Designing a nanobody against a Hyphomicrobiales globin domain

The target is a globin domain-containing protein from Hyphomicrobiales.

Target sequence: MTEDDIALVRESFAQLNRRRTETAVLFYGRLFEIAPETRALFKDDLAIQRAALMEFLAVVMATLRDPRGLKILLRKLGRSHRGYGVADRHYDQVGEALLWTLRTSLGEGFGPQMERVWTTLYAEIASTMMTADLEA

Starting nanobody, numbered sequentially along the chain: QVQLQESGGGLVQPGGSLRLSCIASGRIDDFDLLGWFRQVPGKERTFVSGILVIIDLTYYVNSVKGRFTISRDRAKNTVYLQMNSLKPEDTAVYYCAAIDFVTFRMYWGQGTQVTVSS

A model of the two together, with the target as the first chain:
């Protein structure tokens, strides 16, 4: 990622983070609308899940310049999520929900460049998680 | 089950310092993220600082960078928040948290009050 890309993602995340509860509500609401079966993968109170989502994104923001630690975490998560019944299609649905949340929350502030950078970032995250076992 | 217990809160003058501690009943190394959150009455709980356990990466919300330092002592199973140059805006109940990103489970302490006032 370029320094301009990093700045764009961090600035858009800062806007989402000022409205953490609203952001997470939008995301899970959309995810469960497009993939209702994913609700069974989340056993705890949604308030707990909302906080954890926002912290995961904060970790991503903190690691954009040096993603080595993030990749280690993502491989652990990818291996574990297969055991919980997370399928490859669920990663596509999560990505769709995330991009929808950004577009809805930021409105006109979510332009084509911001969408491309977020799409690329999410694709890297999802690919790392989905291929974790294949790289062993 | 993990239980978290905060301590170290209190009343302090602006510019002062406090050190918060959080002792866990389970191993803190088993979590993905260890962190501190704070809550002002009538508002939602907000992130302050965290440690990504795998690589000991610390990170902070912008309003506390340079003033607060998060750390941990693995032998004592304890997470700390050193708070320097305290401002009235830092007044809140501070919560310790441990997060497992595999299950998206969060464990919270009961909170400790920090009050910054003349």
């Amino acid at each position: 990622m370029t320094e301009d890309d990093i700045a764009l993602v961090r600035e858009s995340f800062a806007q989402l983070n000022r409205r953490r509860t609203e952001t997470a509500v939008l995301f899970y609401g959309r995810l469960f609308e497009i993939a209702p079966e994913t609700r069974a993968l989340f056993k705890d109170d949604l308030a707990i899940q909302r906080a954890a989502l926002m912290e995961f994104l904060a970790v991503v923001m903190a690691t954009l310049r040096d993603p080595r630690g993030l990749k280690i975490l993502l491989r652990k998560l990818g291996r574990s999520h297969r055991g919980y019944g997370v399928a490859d299609r669920h990663y596509d649905q999560v990505g769709e929900a995330l991009l929808w949340t950004l577009r809805t929350s930021l409105g006109e502030g979510f332009g084509p460049q911001m969408e491309r950078v977020w799409t690329t970032l999410y694709a890297e995250i999802a690919s790392t998680m989905m291929t974790a076992d294949l790289e062993a | 089950q993990v239980q978290l217990q905060e301590s170290g809160g209190g009343l302090v003058q602006p510019g002062g310092s406090l050190r918060l501690s959080c002792i866990a009943s389970g191993r803190i190394d088993d979590f993905d993220l260890l962190g501190w959150f704070r809550q002002v009455p009538g508002k939602e709980r907000t992130f302050v600082s965290g440690i990504l356990v795998i690589i000991d990466l610390t990170y902070y919300v912008n309003s506390v960078k340079g003033r607060f330092t998060i750390s941990r002592d693995r032998a004592k199973n304890t997470v700390y928040l050193q708070m320097n140059s305290l401002k009235p805006e830092d007044t809140a109940v501070y919560y310790c948290a441990a997060i497992d990103f595999v299950t998206f489970r969060m464990y919270w302490g009961q909170g400790t009050q920090v009050t910054v006032s003349s």

Every structure and outcome described here comes from computational prediction rather than measurement.

1. F101H is predicted to bind far worse than the starting design, which serves as the first incumbent. The binder's Phe101, in CDR3, lies against the target's Glu55, Phe56, Val59, Leu73 and Leu77, a largely hydrophobic patch. With histidine there, the complex cannot be modelled reliably. Histidine keeps a flat ring, but it is smaller and its nitrogens need hydrogen-bond partners, which this patch probably cannot supply.

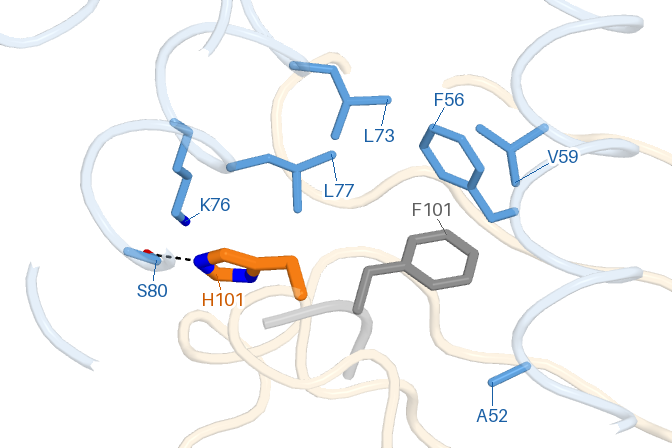
F101H near the target's Phe56, Val59, Leu73 and Leu77, with the old side chain in gray, the new one in orange and target residues in blue. Dashes in these pictures mark polar contacts in a single prediction; a bond that most other predictions lack is treated as absent in the text.

2. With D32L, computed binding goes down sharply. The binder's Asp32, in CDR1, touches the target's Leu73 and forms a salt bridge with its Lys76. Leucine might seem a natural neighbor for Leu73, but it cannot pair with a positive charge, and the mutant has no dependable placement on the target. The salt bridge appears to be worth more than extra hydrophobic surface.

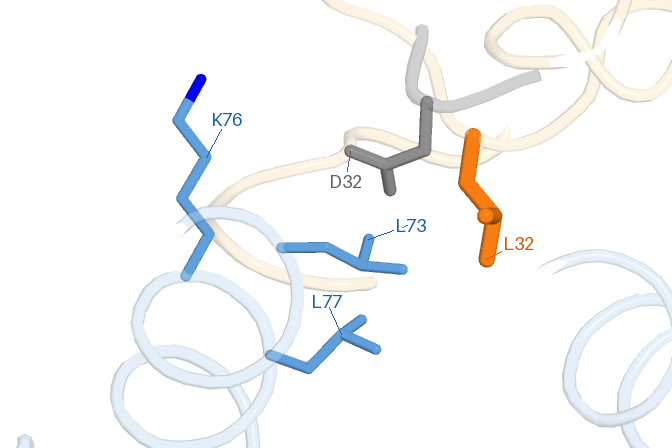
D32L beside the target's Leu73, Lys76 and Leu77.

3. F101Y is computed to be strongly unfavorable. Tyrosine retains the ring that the incumbent sets against the target's Phe56, Val59 and leucines, adding only a hydroxyl, yet the predicted binding mode becomes uncertain. The hydroxyl may lack room, a polar partner or both. A substitution that looks conservative can be costly in hydrophobic surroundings.

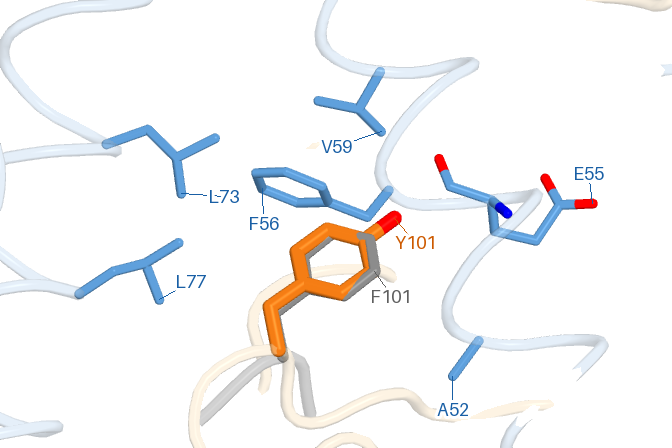
F101Y among the target's Glu55, Phe56, Val59, Leu73 and Leu77.

4. The modelled interface deteriorates badly with Y59K. In CDR2, the binder's Tyr59 covers the target's Ala58, Val59 and Ala62, small nonpolar residues on a helix. No credible arrangement emerges for the lysine mutant. A broad ring plausibly suits this surface better than a flexible chain whose terminal charge none of these residues can balance.

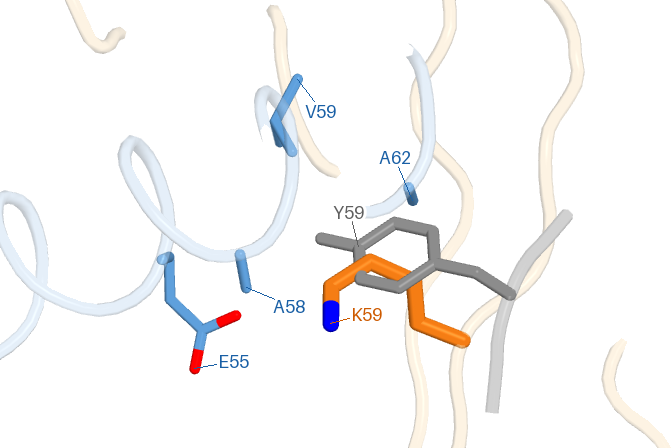
Y59K next to the target's Ala58, Val59 and Ala62.

5. F104A is predicted to bind worse. The binder's Phe104, in CDR3, rests on the target's Ala52 and makes a backbone hydrogen bond to its Gln49, whereas alanine merely touches Gln49. Elsewhere, the binder's Val102 loses its backbone hydrogen bond to the target's His81, Tyr59 leaves the target's Val59, and Leu33 shifts from the target's Glu55 to Val59. Alanine has the same backbone groups as phenylalanine, so the lost bonds suggest that removing bulk changes how the loop sits.

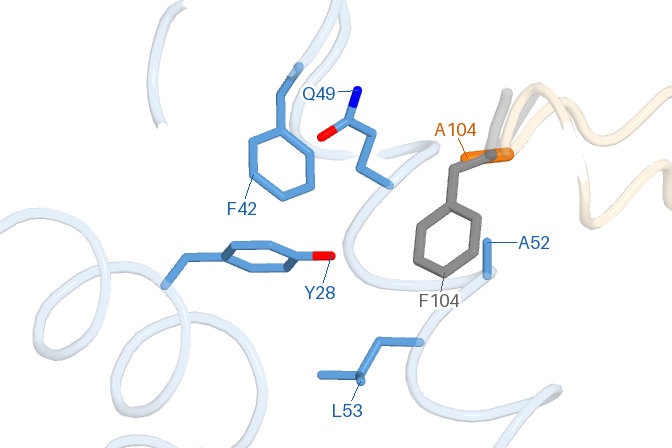
F104A near the target's Phe42, Gln49, Ala52 and Leu53.

6. D32K is predicted to be severely damaging. It replaces the binder's acidic partner for the target's Lys76 with another positive charge, and the prediction no longer settles on a convincing complex. Repulsion may contribute, but neutral leucine also fared badly here. The simplest explanation covering both mutants is the loss of the salt bridge.

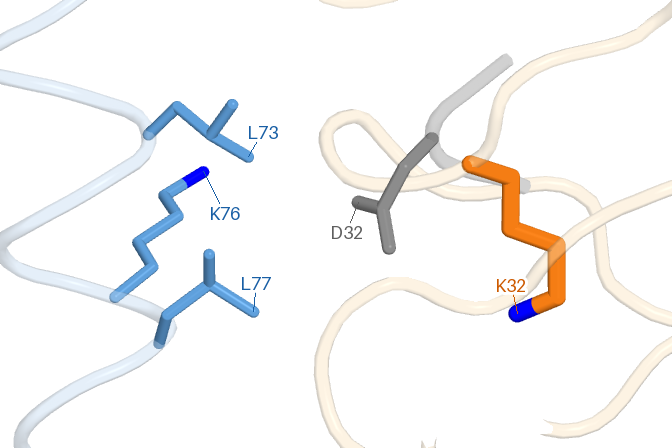
D32K beside the target's Leu73, Lys76 and Leu77.

7. Computed binding goes down steeply with L33P. The binder's Leu33, in CDR1, leans on the target's Glu55, while the proline mutant cannot be positioned with any certainty. That modest contact hardly explains so large an effect. Proline restricts the backbone and removes its amide hydrogen, so it may distort the loop that also holds Asp32.

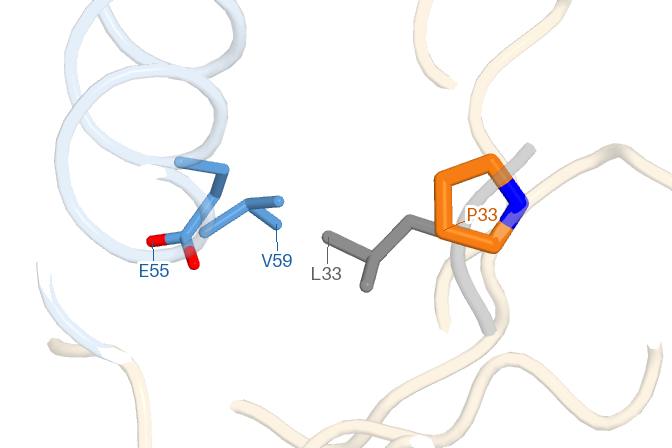
L33P, overlaid on the incumbent's pose, near the target's Glu55 and Val59.

8. L57F is predicted to bind far better and becomes the incumbent. The binder's Leu57, in CDR2, touches the target's Ala62, and phenylalanine extends that contact to Thr63. Its neighbors adjust too: the binder's Leu52 reaches the target's Leu73, Ile54 reaches Lys76, and Leu33 trades Glu55 for Val59. Meanwhile, the binder's Asp32 comes away from the target's Leu73, and Phe47 from Glu55. The larger ring probably covers the helix more fully and helps seat CDR2, so the benefit may extend beyond the mutated residue.

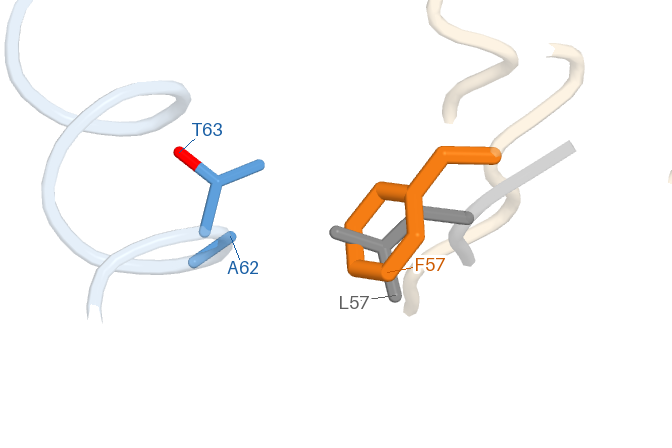
L57F against the target's Ala62 and Thr63.

9. The modelled interface improves with R105S, which is carried forward alongside L57F in the new incumbent. The binder's Arg105, in CDR3, forms a salt bridge with Asp44 in a target loop. Serine gives this up and only grazes the target's Ile48, so the contacts do not explain the gain. One possibility is that holding a long, flexible arginine in place costs more than the charge pair returns. Salt bridges evidently need to be judged individually.

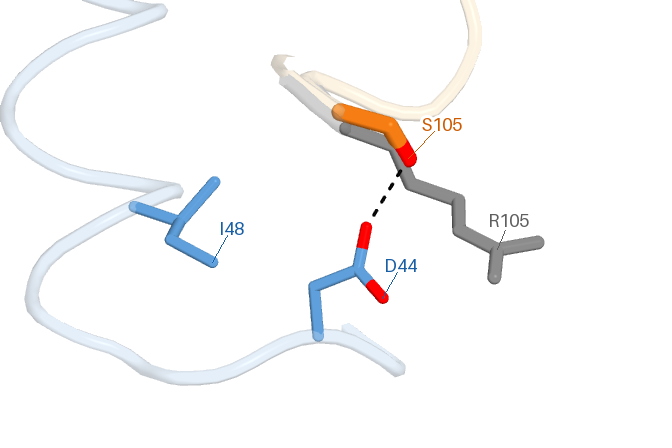
R105S near the target's Asp44 and Ile48.

10. Y59S is computed to be highly unfavorable. In the incumbent, the binder's Tyr59 still lies over the target's Val59 and Ala62, but with serine no trustworthy complex is found. Serine keeps a hydroxyl while discarding the ring. Taken with the lysine mutant, this suggests that the position depends on tyrosine's broad nonpolar face.

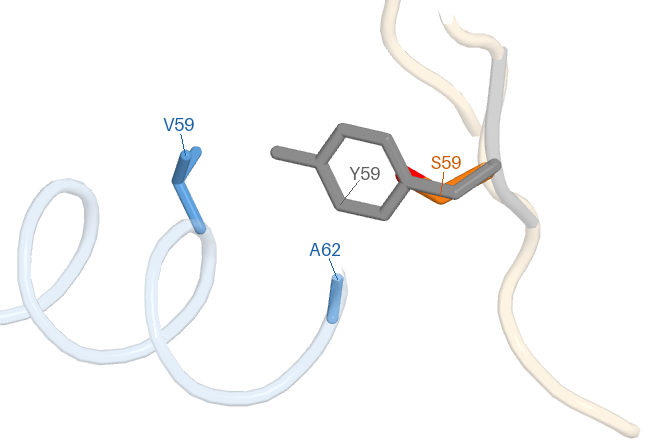
Y59S, overlaid on the incumbent's pose, near the target's Val59 and Ala62.

11. T103Y is predicted to be tolerated, with essentially no change, so the incumbent stays. The binder's Thr103, in CDR3, contacts the target's Tyr84 and makes a backbone hydrogen bond to its Gln49. Tyrosine keeps the Tyr84 contact and loses that bond, while the binder's Val102 gains a backbone hydrogen bond to the target's His81. These changes may roughly cancel. There seems to be room for a ring here, but little reward for it.

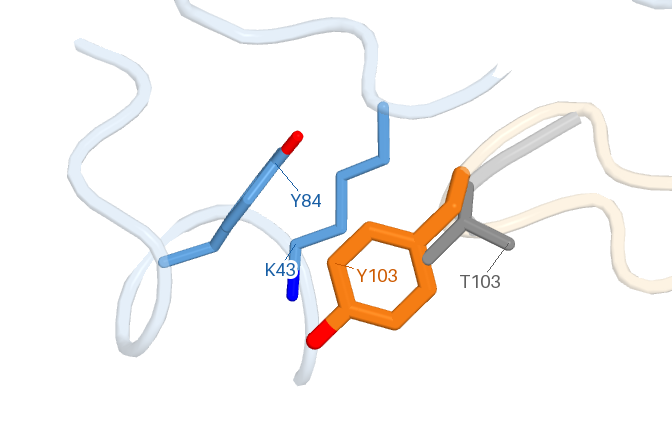
T103Y near the target's Lys43 and Tyr84.

12. V102F is predicted to bind much worse. The binder's Val102, in CDR3, sits against the target's Ser80 and His81. Phenylalanine keeps both, adds Tyr84 and makes a backbone hydrogen bond to His81. The binder's framework also picks up a hydrogen bond from Glu44 to the target's Thr21 and a contact from Phe47 to Glu55, while Phe104 loses the target's Phe56. These mostly added contacts do not account for the decline. The bulky ring may push CDR3 out of its preferred position, a reminder that more contact need not mean better fit.

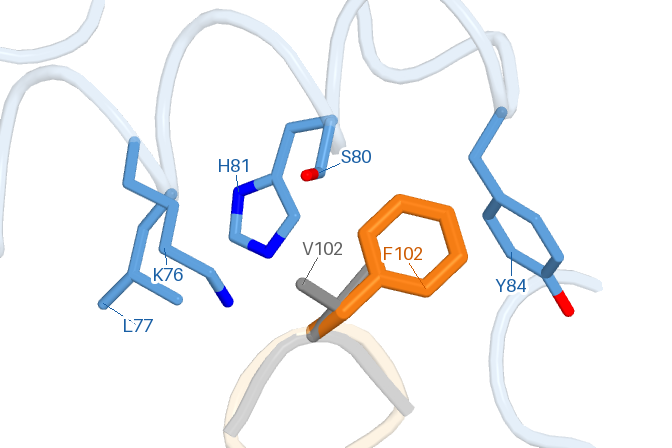
V102F beside the target's Ser80, His81 and Tyr84.

13. L52V is computed to be favorable and joins L57F+R105S in the incumbent. At this CDR2 position, leucine and valine both touch the target's Val59 and Leu73, so the contacts alone do not reveal the reason. Valine is shorter and branches nearer the backbone. It may provide the same hydrophobic packing with less crowding or less loss of flexibility.

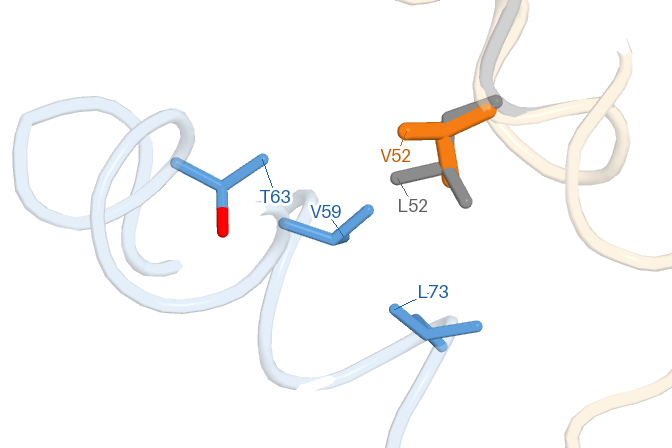
L52V near the target's Val59, Thr63 and Leu73.

14. F104L leaves computed binding about level, and the incumbent is retained. By now the binder's Phe104 contacts the target's Gln49, Ala52, Leu53 and Phe56. Leucine keeps Gln49 and Ala52 but exchanges the others for Phe42, and the binder's Val102 gains contact with the target's His81. An aromatic ring therefore seems unnecessary here when another sizeable hydrophobic side chain takes its place.

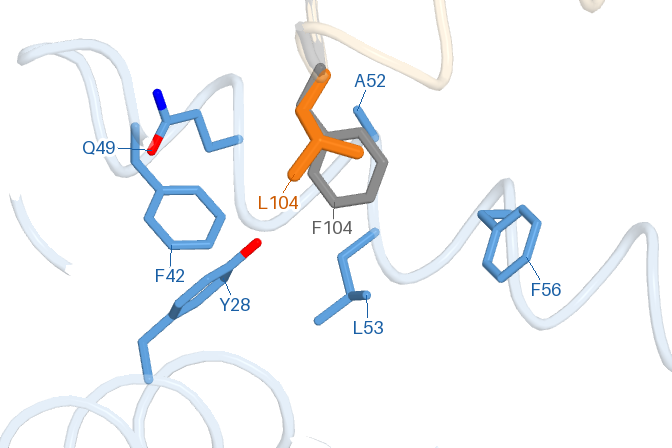
F104L among the target's Phe42, Gln49, Ala52, Leu53 and Phe56.

15. F104V is likewise predicted to be neutral and is not carried forward. Of phenylalanine's partners, valine keeps only Gln49, turning instead to the target's Lys43 and Ile48. The backbones of the binder's Val104 and Thr103 both hydrogen-bond to Lys43, while Phe101 loses the target's Leu77 and Thr103 loses Tyr84. The loop appears to find an alternative fit of similar quality. Alanine did not compensate in this way, although it was tried in the starting design, so the comparison is imperfect.

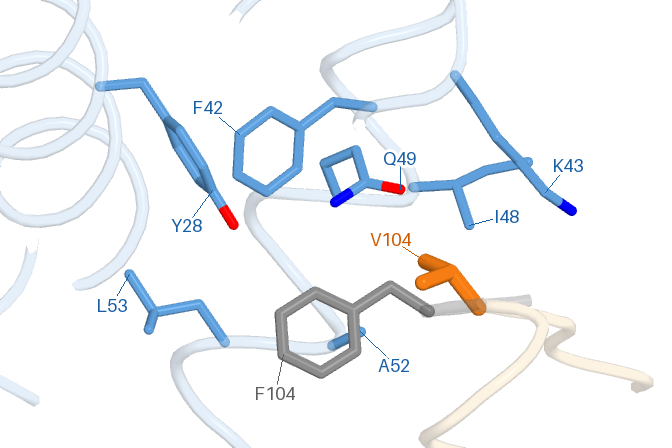
F104V near the target's Lys43, Ile48, Gln49 and Ala52.

16. With F101Q, the modelled interface deteriorates drastically, and the incumbent stands. The binder's Phe101 lies against the target's Glu55, Phe56, Val59 and Leu77, whereas the glutamine mutant yields no reliable binding mode. Glutamine removes the ring and brings a polar amide. Histidine, tyrosine and glutamine differ in shape but all introduce polar atoms, which suggests that this site demands a nonpolar occupant.

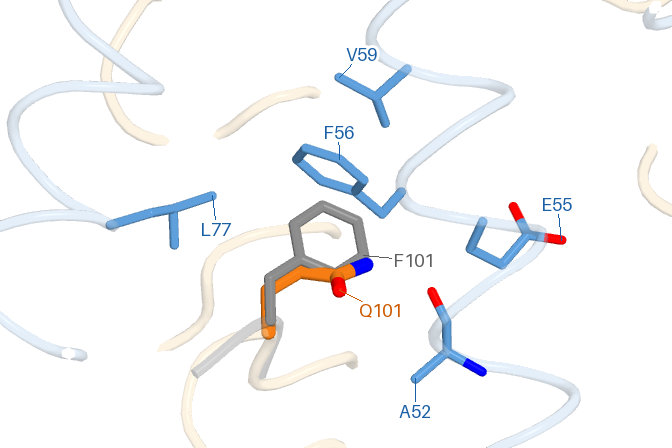
F101Q among the target's Glu55, Phe56, Val59 and Leu77.

The best design overall is L52V+L57F+R105S, which has a confidently modelled interface and is predicted to bind far better than the starting nanobody.

Final sequence: QVQLQESGGGLVQPGGSLRLSCIASGRIDDFDLLGWFRQVPGKERTFVSGIVVIIDFTYYVNSVKGRFTISRDRAKNTVYLQMNSLKPEDTAVYYCAAIDFVTFSMYWGQGTQVTVSS

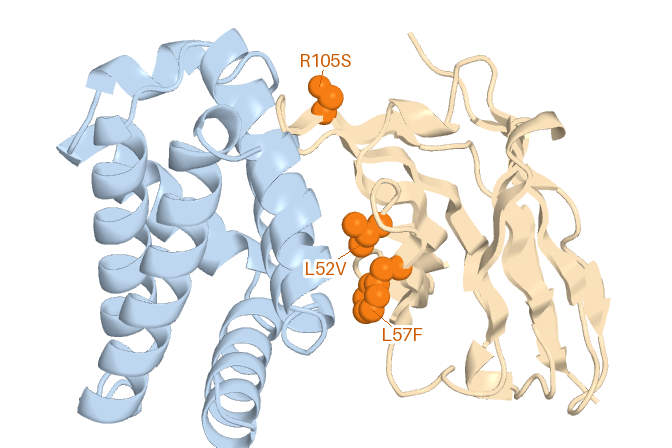
The whole final complex, with the target in pale blue, the binder in pale orange and the side chains changed by L52V+L57F+R105S as orange spheres.

For this target, the predictions favor hydrophobic coverage of its helices, supported by a well-placed charge pair. The binder's Phe101 belongs on the patch around the target's Phe56, Val59 and Leu77, and its Asp32 opposite the target's Lys76. In CDR2, the preferred side chains are aromatic at positions 57 and 59, covering the target's Val59, Ala62 and Thr63, and a compact valine at 52, against the target's Val59 and Leu73.

The rest of CDR3 is computed to prefer valine over phenylalanine at 102 and serine over arginine at 105. It accepts threonine or tyrosine at 103, and phenylalanine, leucine or valine at 104. The binder's Phe37, Ile54, Ile55, Ile99 and Met106 also contact the target, but their preferences remain untested.

The predictions argue against polar groups at binder position 101, removing the acid at 32, losing the ring at 59, proline at 33, a bulky ring at 102 and trimming 104 down to alanine.